User: How can a binder cover a site that combines an exposed strand edge, a hydrophobic patch and charged arginines? The target is acyl-(acyl-carrier-protein)--UDP-N-acetylglucosamine O-acyltransferase from Limnospira indica.

Target sequence: MKVGDRVIIANGALLAGYAQVGDRAFISGNCLIHQFTRVGRLAMMSGGCAIQKDVPPFCITRSLSTNTVMGLNVVGLRRSGFNEGQRRELQQAFKILYRSNLNISQALEKLESEFTSELVRELCEFIRTSERGLCKFIK

Starting minibinder, 78 residues: MSQTETATLYRKNGNTLVFHITEDDRGRLTVRVSAYPNADSRGPVREYERPVSGVRLDDEELIDLIWDIADEFEDLFQ

A model of the two together, with the target as the first chain:
């Protein structure tokens, strides 16, 4: 497994072999991360979550869930110095990815056509390299 | 009775901070921090007690507090 810089892992979290956790991710207690699964940079796994699908960068999982994100990790983004424009940009990207009734290929095309920022480029590259697929969204 | 949770902050240089977060019967939090140098360092394990206000915190406030404490100790474990 690979654990990035400034990653916080709470008690009871279990990371399987070849799991990857991006820089500044926060893994809450009693989380399970399946082998070959990635948690993106600045993502947060809420308590009691299990994933076998990748958690995109900047996202937060729904507590006590499986393979489910619920939005952006607002606390982590604010603390990392992301300004309001950057956070709004990521919120728009999240909406395209999860709330626009697009498949992954369509979402990537739209993201790449509408954004030039390094943050959205990082998100797109993460999505493109996902071997296990991404967590789903449930509000 | 109090509840105690732990969390570990990992640095890529191998240093770690271990947070012991204790909540008393009224929801008040105390954070004790243990700073561990990596195995290649000959520094001692260092422990600090960081009292927190006696006010119950929601999850976002608790996460902010952990990051505030981590930032304060960053220079110890670069």
């Amino acid at each position: 497994m690979k654990v990035g810089d400034r990653v916080i892992i709470a008690n009871g979290a279990l990371l399987a072999g070849y799991a990857q956790v991006g820089d500044r991710a926060f893994i809450s207690g009693n989380c399970l991360i399946h082998q070959f699964t990635r948690v993106g940079r600045l993502a947060m796994m809420s308590g009691g979550c299990a994933i076998q699908k990748d958690v995109p960068p900047f996202c937060i999982t729904r507590s006590l869930s499986t393979n489910t994100v619920m939005g952006l990790n607002v606390v982590g983004l604010r603390r990392s110095g992301f300004n309001e424009g950057q956070r709004r940009e990521l919120q728009q990207a999240f909406k395209i990815l999860y709330r626009s009734n697009l498949n992954i290929s369509q979402a990537l095309e739209k993201l790449e056509s509408e954004f030039t920022s390094e943050l959205v480029r990082e998100l797109c590259e993460f999505i493109r390299t996902s071997e296990r697929g991404l967590c789903k969204f449930i509000k | 009775m109090s509840q105690t949770e732990t969390a570990t902050l990992y640095r890529k240089n191998g240093n770690t901070l271990v947070f012991h977060i204790t909540e008393d019967d009224r929801g008040r939090l105390t954070v004790r921090v243990s700073a561990y140098p990596n195995a290649d360092s000959r520094g001692p394990v260092r422990e600090y007690e960081r009292p927190v206000s006696g006010v119950r915190l929601d999850d976002e406030e608790l996460i902010d507090l952990i990051w505030d404490i981590a930032d304060e100790f960053e220079d110890l474990f670069q």

Model: The edge calls for backbone hydrogen bonds, the patch for nonpolar cover and the arginines for acids. The binder's first strand pairs with the target's backbone between R6 and N11. Its helix covers target I8, F26 and M44 and offers carboxylates to target R6 and R79. Every structure and outcome here is computed, with nothing measured.

User: What does L9V do in the first strand?

Model: It makes a poorer predicted binder, so the starting design remains the incumbent. Binder L9 rests against target R6 and I8, and with valine no reliable complex emerges. The shorter side chain probably cannot reach as well.

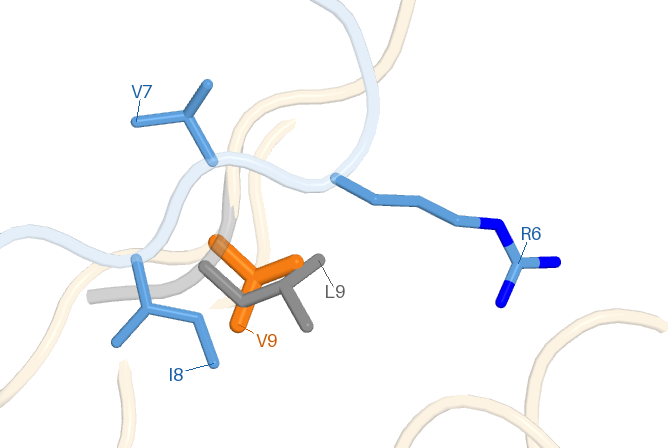
L9V is shown with the old side chain in gray, the new in orange, and target R6, V7 and I8 in blue. In every panel, a dashed line is a polar contact in that particular model; the description keeps to bonds found in a majority of the models.

User: And Y10D together with K12N?

Model: This candidate is a far poorer predicted binder. Binder Y10 touches target V3 and I9 and pairs with the backbone of R6 and V7, while binder K12, in the following loop, hydrogen-bonds to target D5. The candidate has no dependable placement, plausibly because aspartate puts charge on nonpolar surface, though either replacement could contribute.

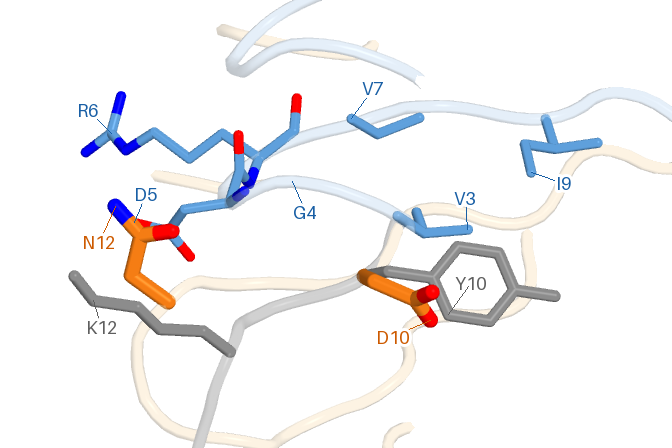
Y10D and K12N are laid onto the earlier pose beside target V3, D5, R6, V7 and I9.

User: What about L9A?

Model: Alanine gives a poorer predicted binder, with uncertain docking. A lone methyl presumably leaves bare much of what leucine covers on target R6 and I8.

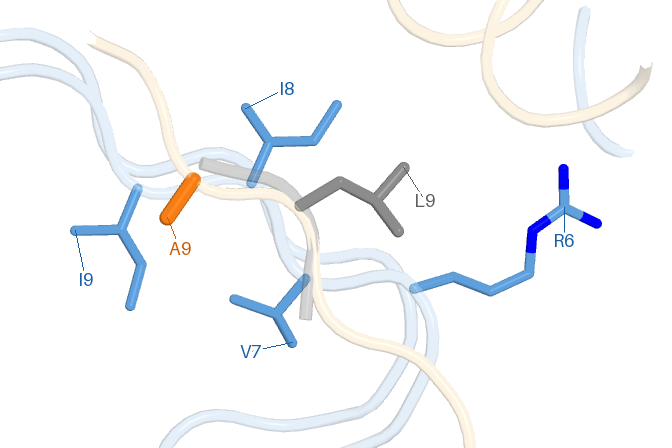
L9A appears with target R6, V7, I8 and I9.

User: How does T4S fare, earlier in that strand?

Model: Predicted binding is about the same, and the incumbent stays. Neither small hydroxyl side chain keeps hold of the target.

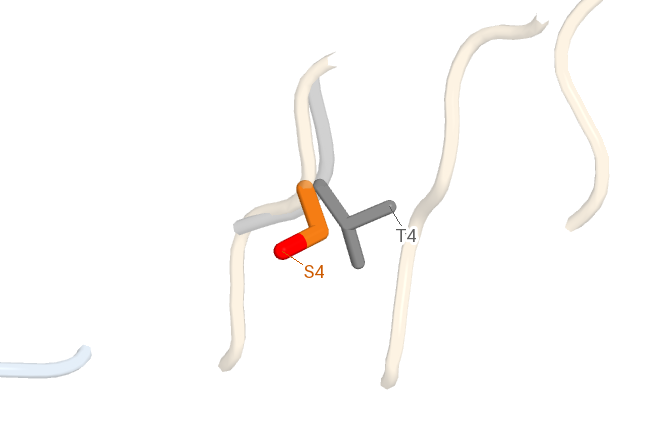
T4S is shown with no target residue near enough to draw.

User: What happens with L9P?

Model: The result is a far poorer predicted binder. Leucine's contacts with target R6 and I8 give way to an unsettled complex. Proline lacks an amide hydrogen and constrains the backbone, so it likely distorts the pairing strand too.

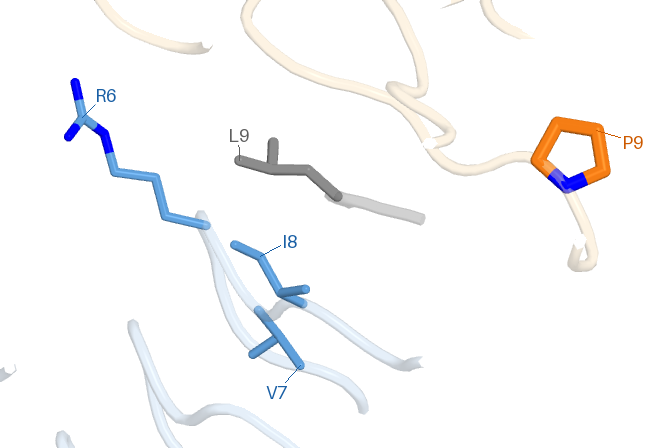
L9P is overlaid on the earlier pose near target R6, V7 and I8.

User: And A7I, on the same strand?

Model: It is a poorer predicted binder. Binder A7 sits against target A10, whereas the isoleucine version cannot be placed reliably. A branched side chain may crowd this close approach.

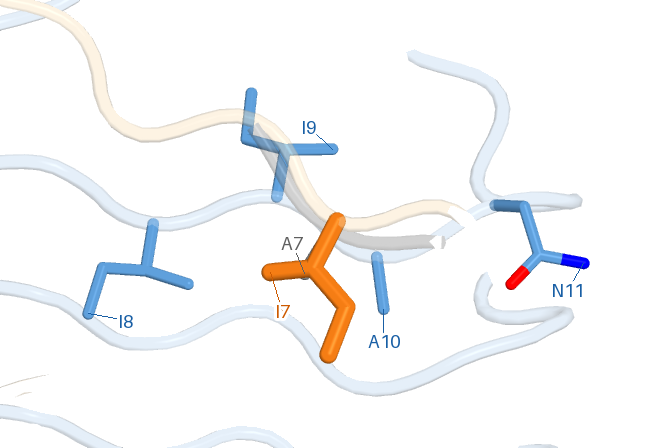
A7I appears beside target I8, I9, A10 and N11.

User: What does D64P do in the helix?

Model: Predicted binding hardly changes, so it is not kept. A salt bridge to target R79 becomes proline packing against V75 and R79. Binder W67 gains target G76, while binder D71 loses its bridge to R79. The new packing may offset the lost charge pairs.

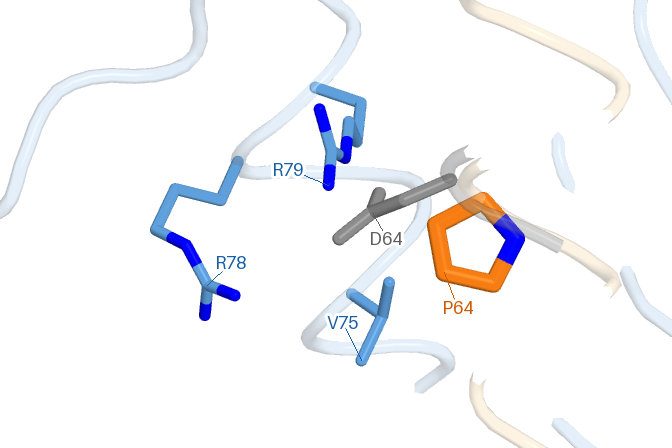
D64P is shown with target V75, R78 and R79.

User: What about Y10N alone?

Model: That yields a far poorer predicted binder, without a trustworthy pose. Asparagine could in principle make the same backbone bonds, which suggests that the tyrosine ring against target V3 and I9 matters.

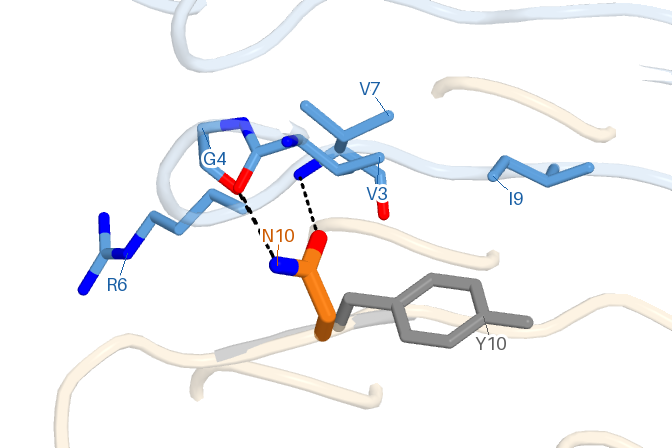
Y10N appears with target V3, G4, R6, V7 and I9.

User: How does A7P turn out?

Model: Proline makes a poorer predicted binder, and no clear arrangement replaces alanine's contact with target A10. It probably disturbs the flanking backbone bonds, from binder T6 and T8 to target N11 and I9.

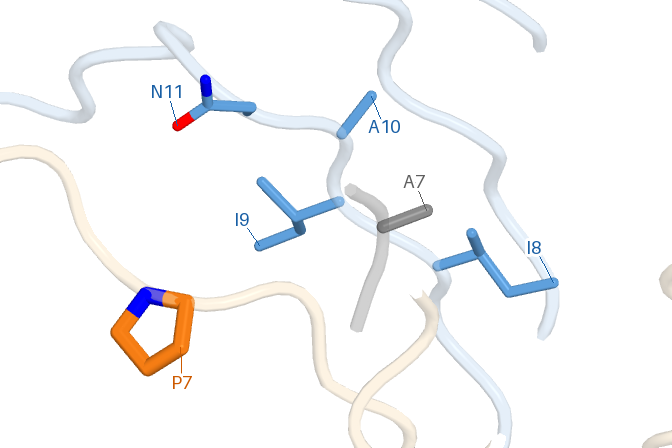
A7P is laid onto the earlier pose beside target I8, I9, A10 and N11.

User: And T8V next door?

Model: This is a poorer predicted binder, and its docking is uncertain. Binder T8 pairs with target I9 through the backbone, which valine could also do, so the contacts leave the loss unexplained.

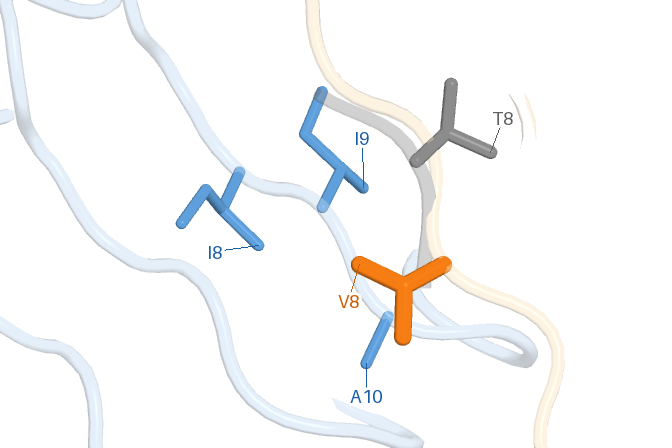
T8V is shown near target I8, I9 and A10.

User: What about P51T, in the fourth strand?

Model: It is a comparable predicted binder, and the starting design stays. Neither residue steadily touches the target. The bridge from binder D64 to target R79 disappears at little apparent cost.

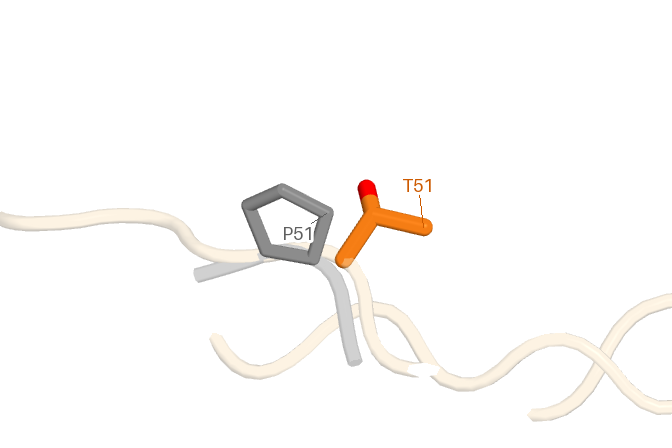
P51T appears with no target residue within drawing range.

User: What does W67M do in the helix?

Model: It gives a far better predicted binder and becomes the incumbent. Tryptophan lies against target R6, I8 and R79, while methionine only grazes R6 and I8. Binder D59 now reaches target F26, binder I63 meets target I8, and binder E60 bridges to target R79. Some contacts lapse, including binder I63 with target M44 and binder D68 with target R79. Removing the bulky ring may let the helix settle more favorably.

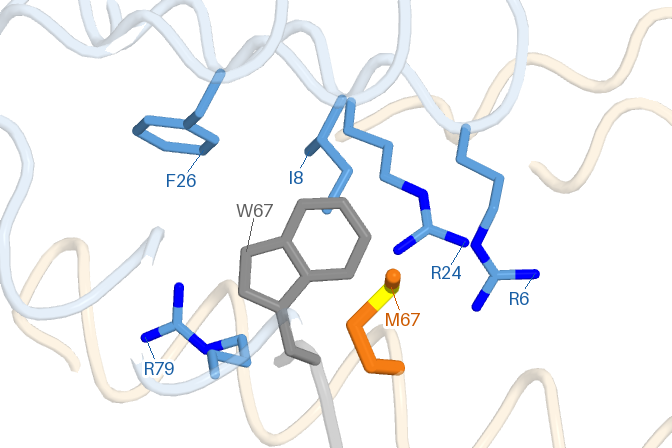
W67M is shown among target R6, I8, R24, F26 and R79.

User: On that background, how do L9F and G43E fare together?

Model: The pair makes a better predicted binder, and both carry forward. Binder F9 retains leucine's partners, target R6 and I8, while loop position 43 has no lasting contact either way. Binder R11 gains packing with target D5, though binder K12 and L62 lose target G4 and F26. Broader cover from the ring is a plausible cause, but the replacements are not tested separately.

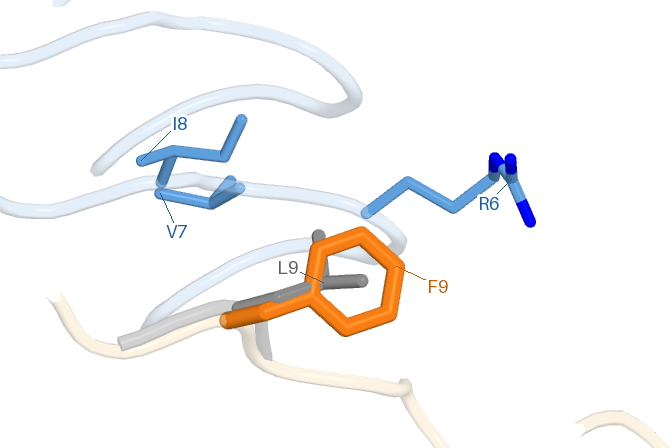
L9F appears beside target R6, V7 and I8.

User: What about D59S with I66E, both in the helix?

Model: This candidate is a far poorer predicted binder. Binder D59 touches target F26 and M44 and hydrogen-bonds to S28, and serine keeps none of this. Binder I66 covers target I8, whereas glutamate merely brushes I8 and F26. Lost anchoring and charge beside a hydrophobic patch could both contribute.

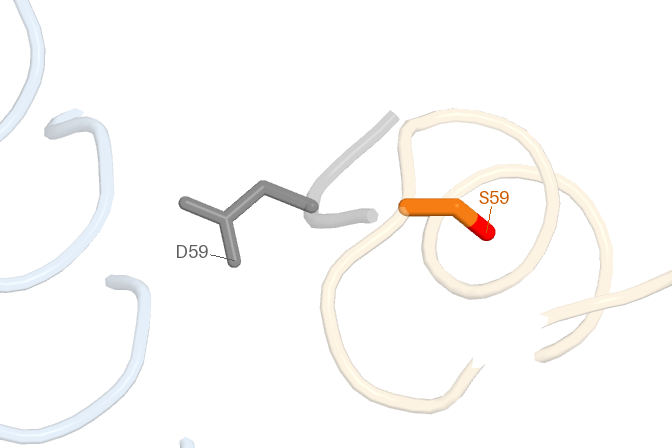
D59S is shown with the old binder laid onto the new pose and no target residue close enough to draw.

User: And D64W?

Model: A far poorer predicted binder results. Tryptophan trades the salt bridge with target R79 for packing across M44, V75, G76 and R79, while binder D59 loses target F26, S28 and M44. The large ring may lever that part of the helix away.

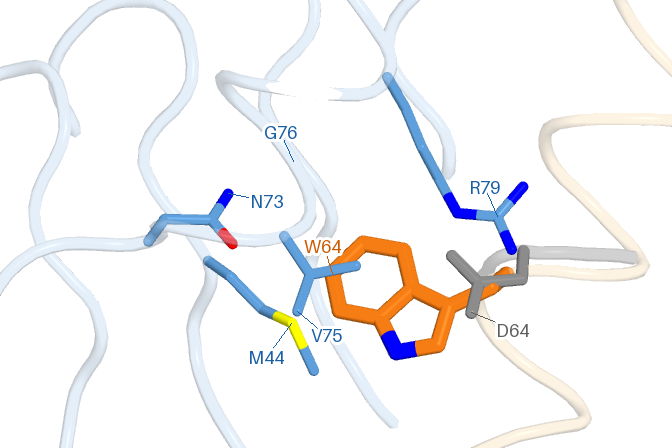
D64W appears near target M44, V75, G76 and R79, with the old binder laid onto the new pose.

User: How does the neighboring replacement I63Y do?

Model: It is a better predicted binder and the new incumbent. Tyrosine keeps isoleucine's contacts with target I8, F26 and R79 and extends to M44, V75 and G76, so its ring appears to suit this broad patch. Binder D59 exchanges packing on target F26 and M44 for a hydrogen bond to the G47 backbone. Binder L62 regains target F26, and binder E60 loses its bridge to target R79.

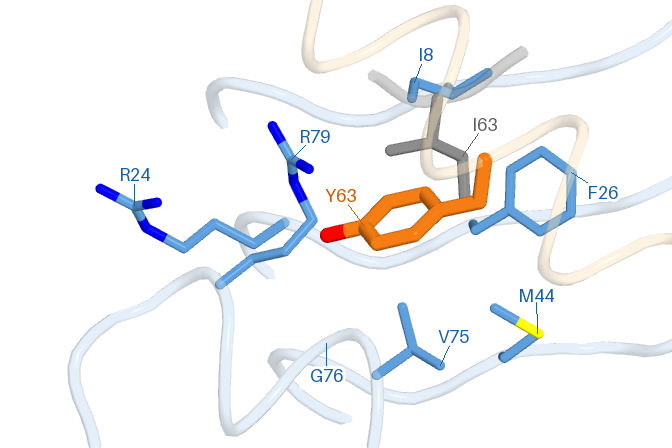
I63Y is shown among target I8, F26, M44, V75, G76 and R79.

User: Back on the first strand, what about A7L?

Model: Leucine gives a poorer predicted binder. It keeps alanine's contact with target A10 and adds I8 and F26, so the contacts alone do not explain the decline. As with isoleucine, the bulk may fit awkwardly.

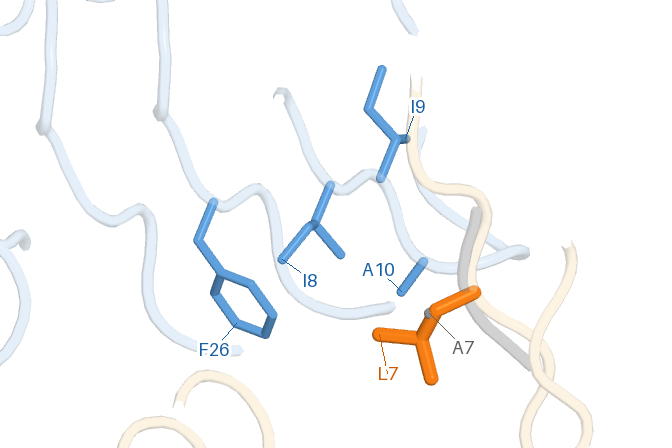
A7L appears with target I8, I9, A10 and F26.

User: And A7L combined with D68G in the helix?

Model: Together they make a far poorer predicted binder. Leucine again reaches target I8, A10 and F26, while glycine gives up a salt bridge and scarcely meets target R79. Binder Y10 loses target V3, and binder Y63 loses target R79. Since A7L alone costs less, D68G likely adds harm, through lost charge or a looser helix.

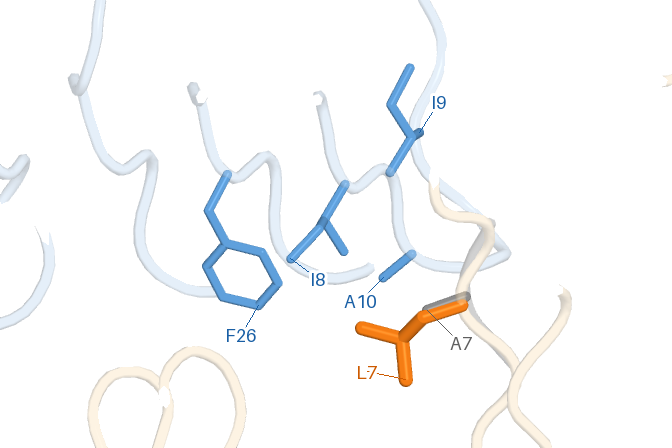
A7L from the paired candidate is shown beside target I8, I9, A10 and F26.

User: What does V31I do in the third strand?

Model: It produces a poorer predicted binder, so the incumbent stays. Neither residue has a stable target contact, and binder D59 gains target F26, which offers no clear explanation.

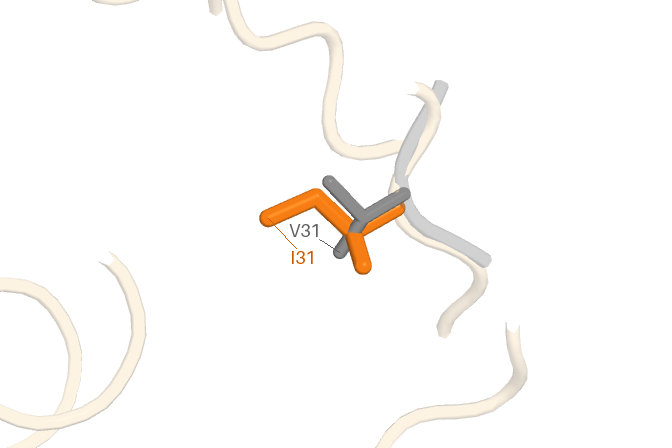
V31I is shown without any target residue close enough to draw.

User: Which design is best overall?

Model: The one carrying L9F, G43E, I63Y and W67M is a far better predicted binder than the start, with a confidently modelled interface.

Its sequence: MSQTETATFYRKNGNTLVFHITEDDRGRLTVRVSAYPNADSREPVREYERPVSGVRLDDEELYDLIMDIADEFEDLFQ

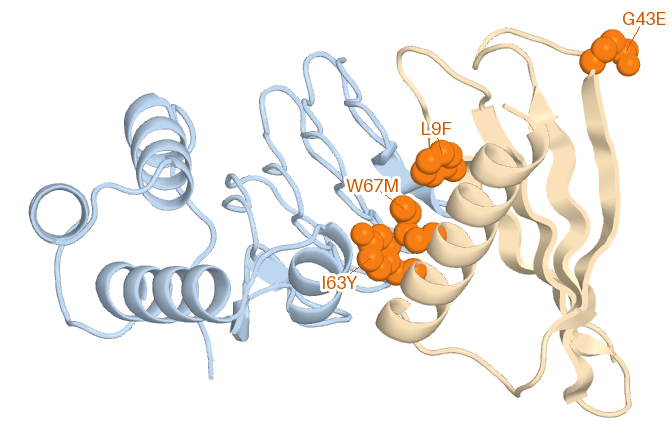
The whole final complex shows the target in pale blue, the binder in pale orange and the changed side chains as orange spheres.

User: What does this target want from a binder?

Model: The predictions favor a strand paired through binder T6, T8 and Y10, with a small alanine at 7, a large hydrophobic side chain at 9 and tyrosine's ring at 10. On the binder's helix, they favor aromatic Y63 across the hydrophobic patch, flexible M67, and probably nonpolar I66 and hydrogen-bonding D59. Binder acids D64, D68, D71 and E74 meet target R79 and R6, although position 64 tolerates proline in the starting design.

They disfavor proline at binder positions 7 and 9, smaller side chains at 9 and 10, valine at 8, extra bulk at 7, tryptophan at 64 or 67, and probably glycine at 68. A side chain that touches more of the target does not necessarily improve predicted binding.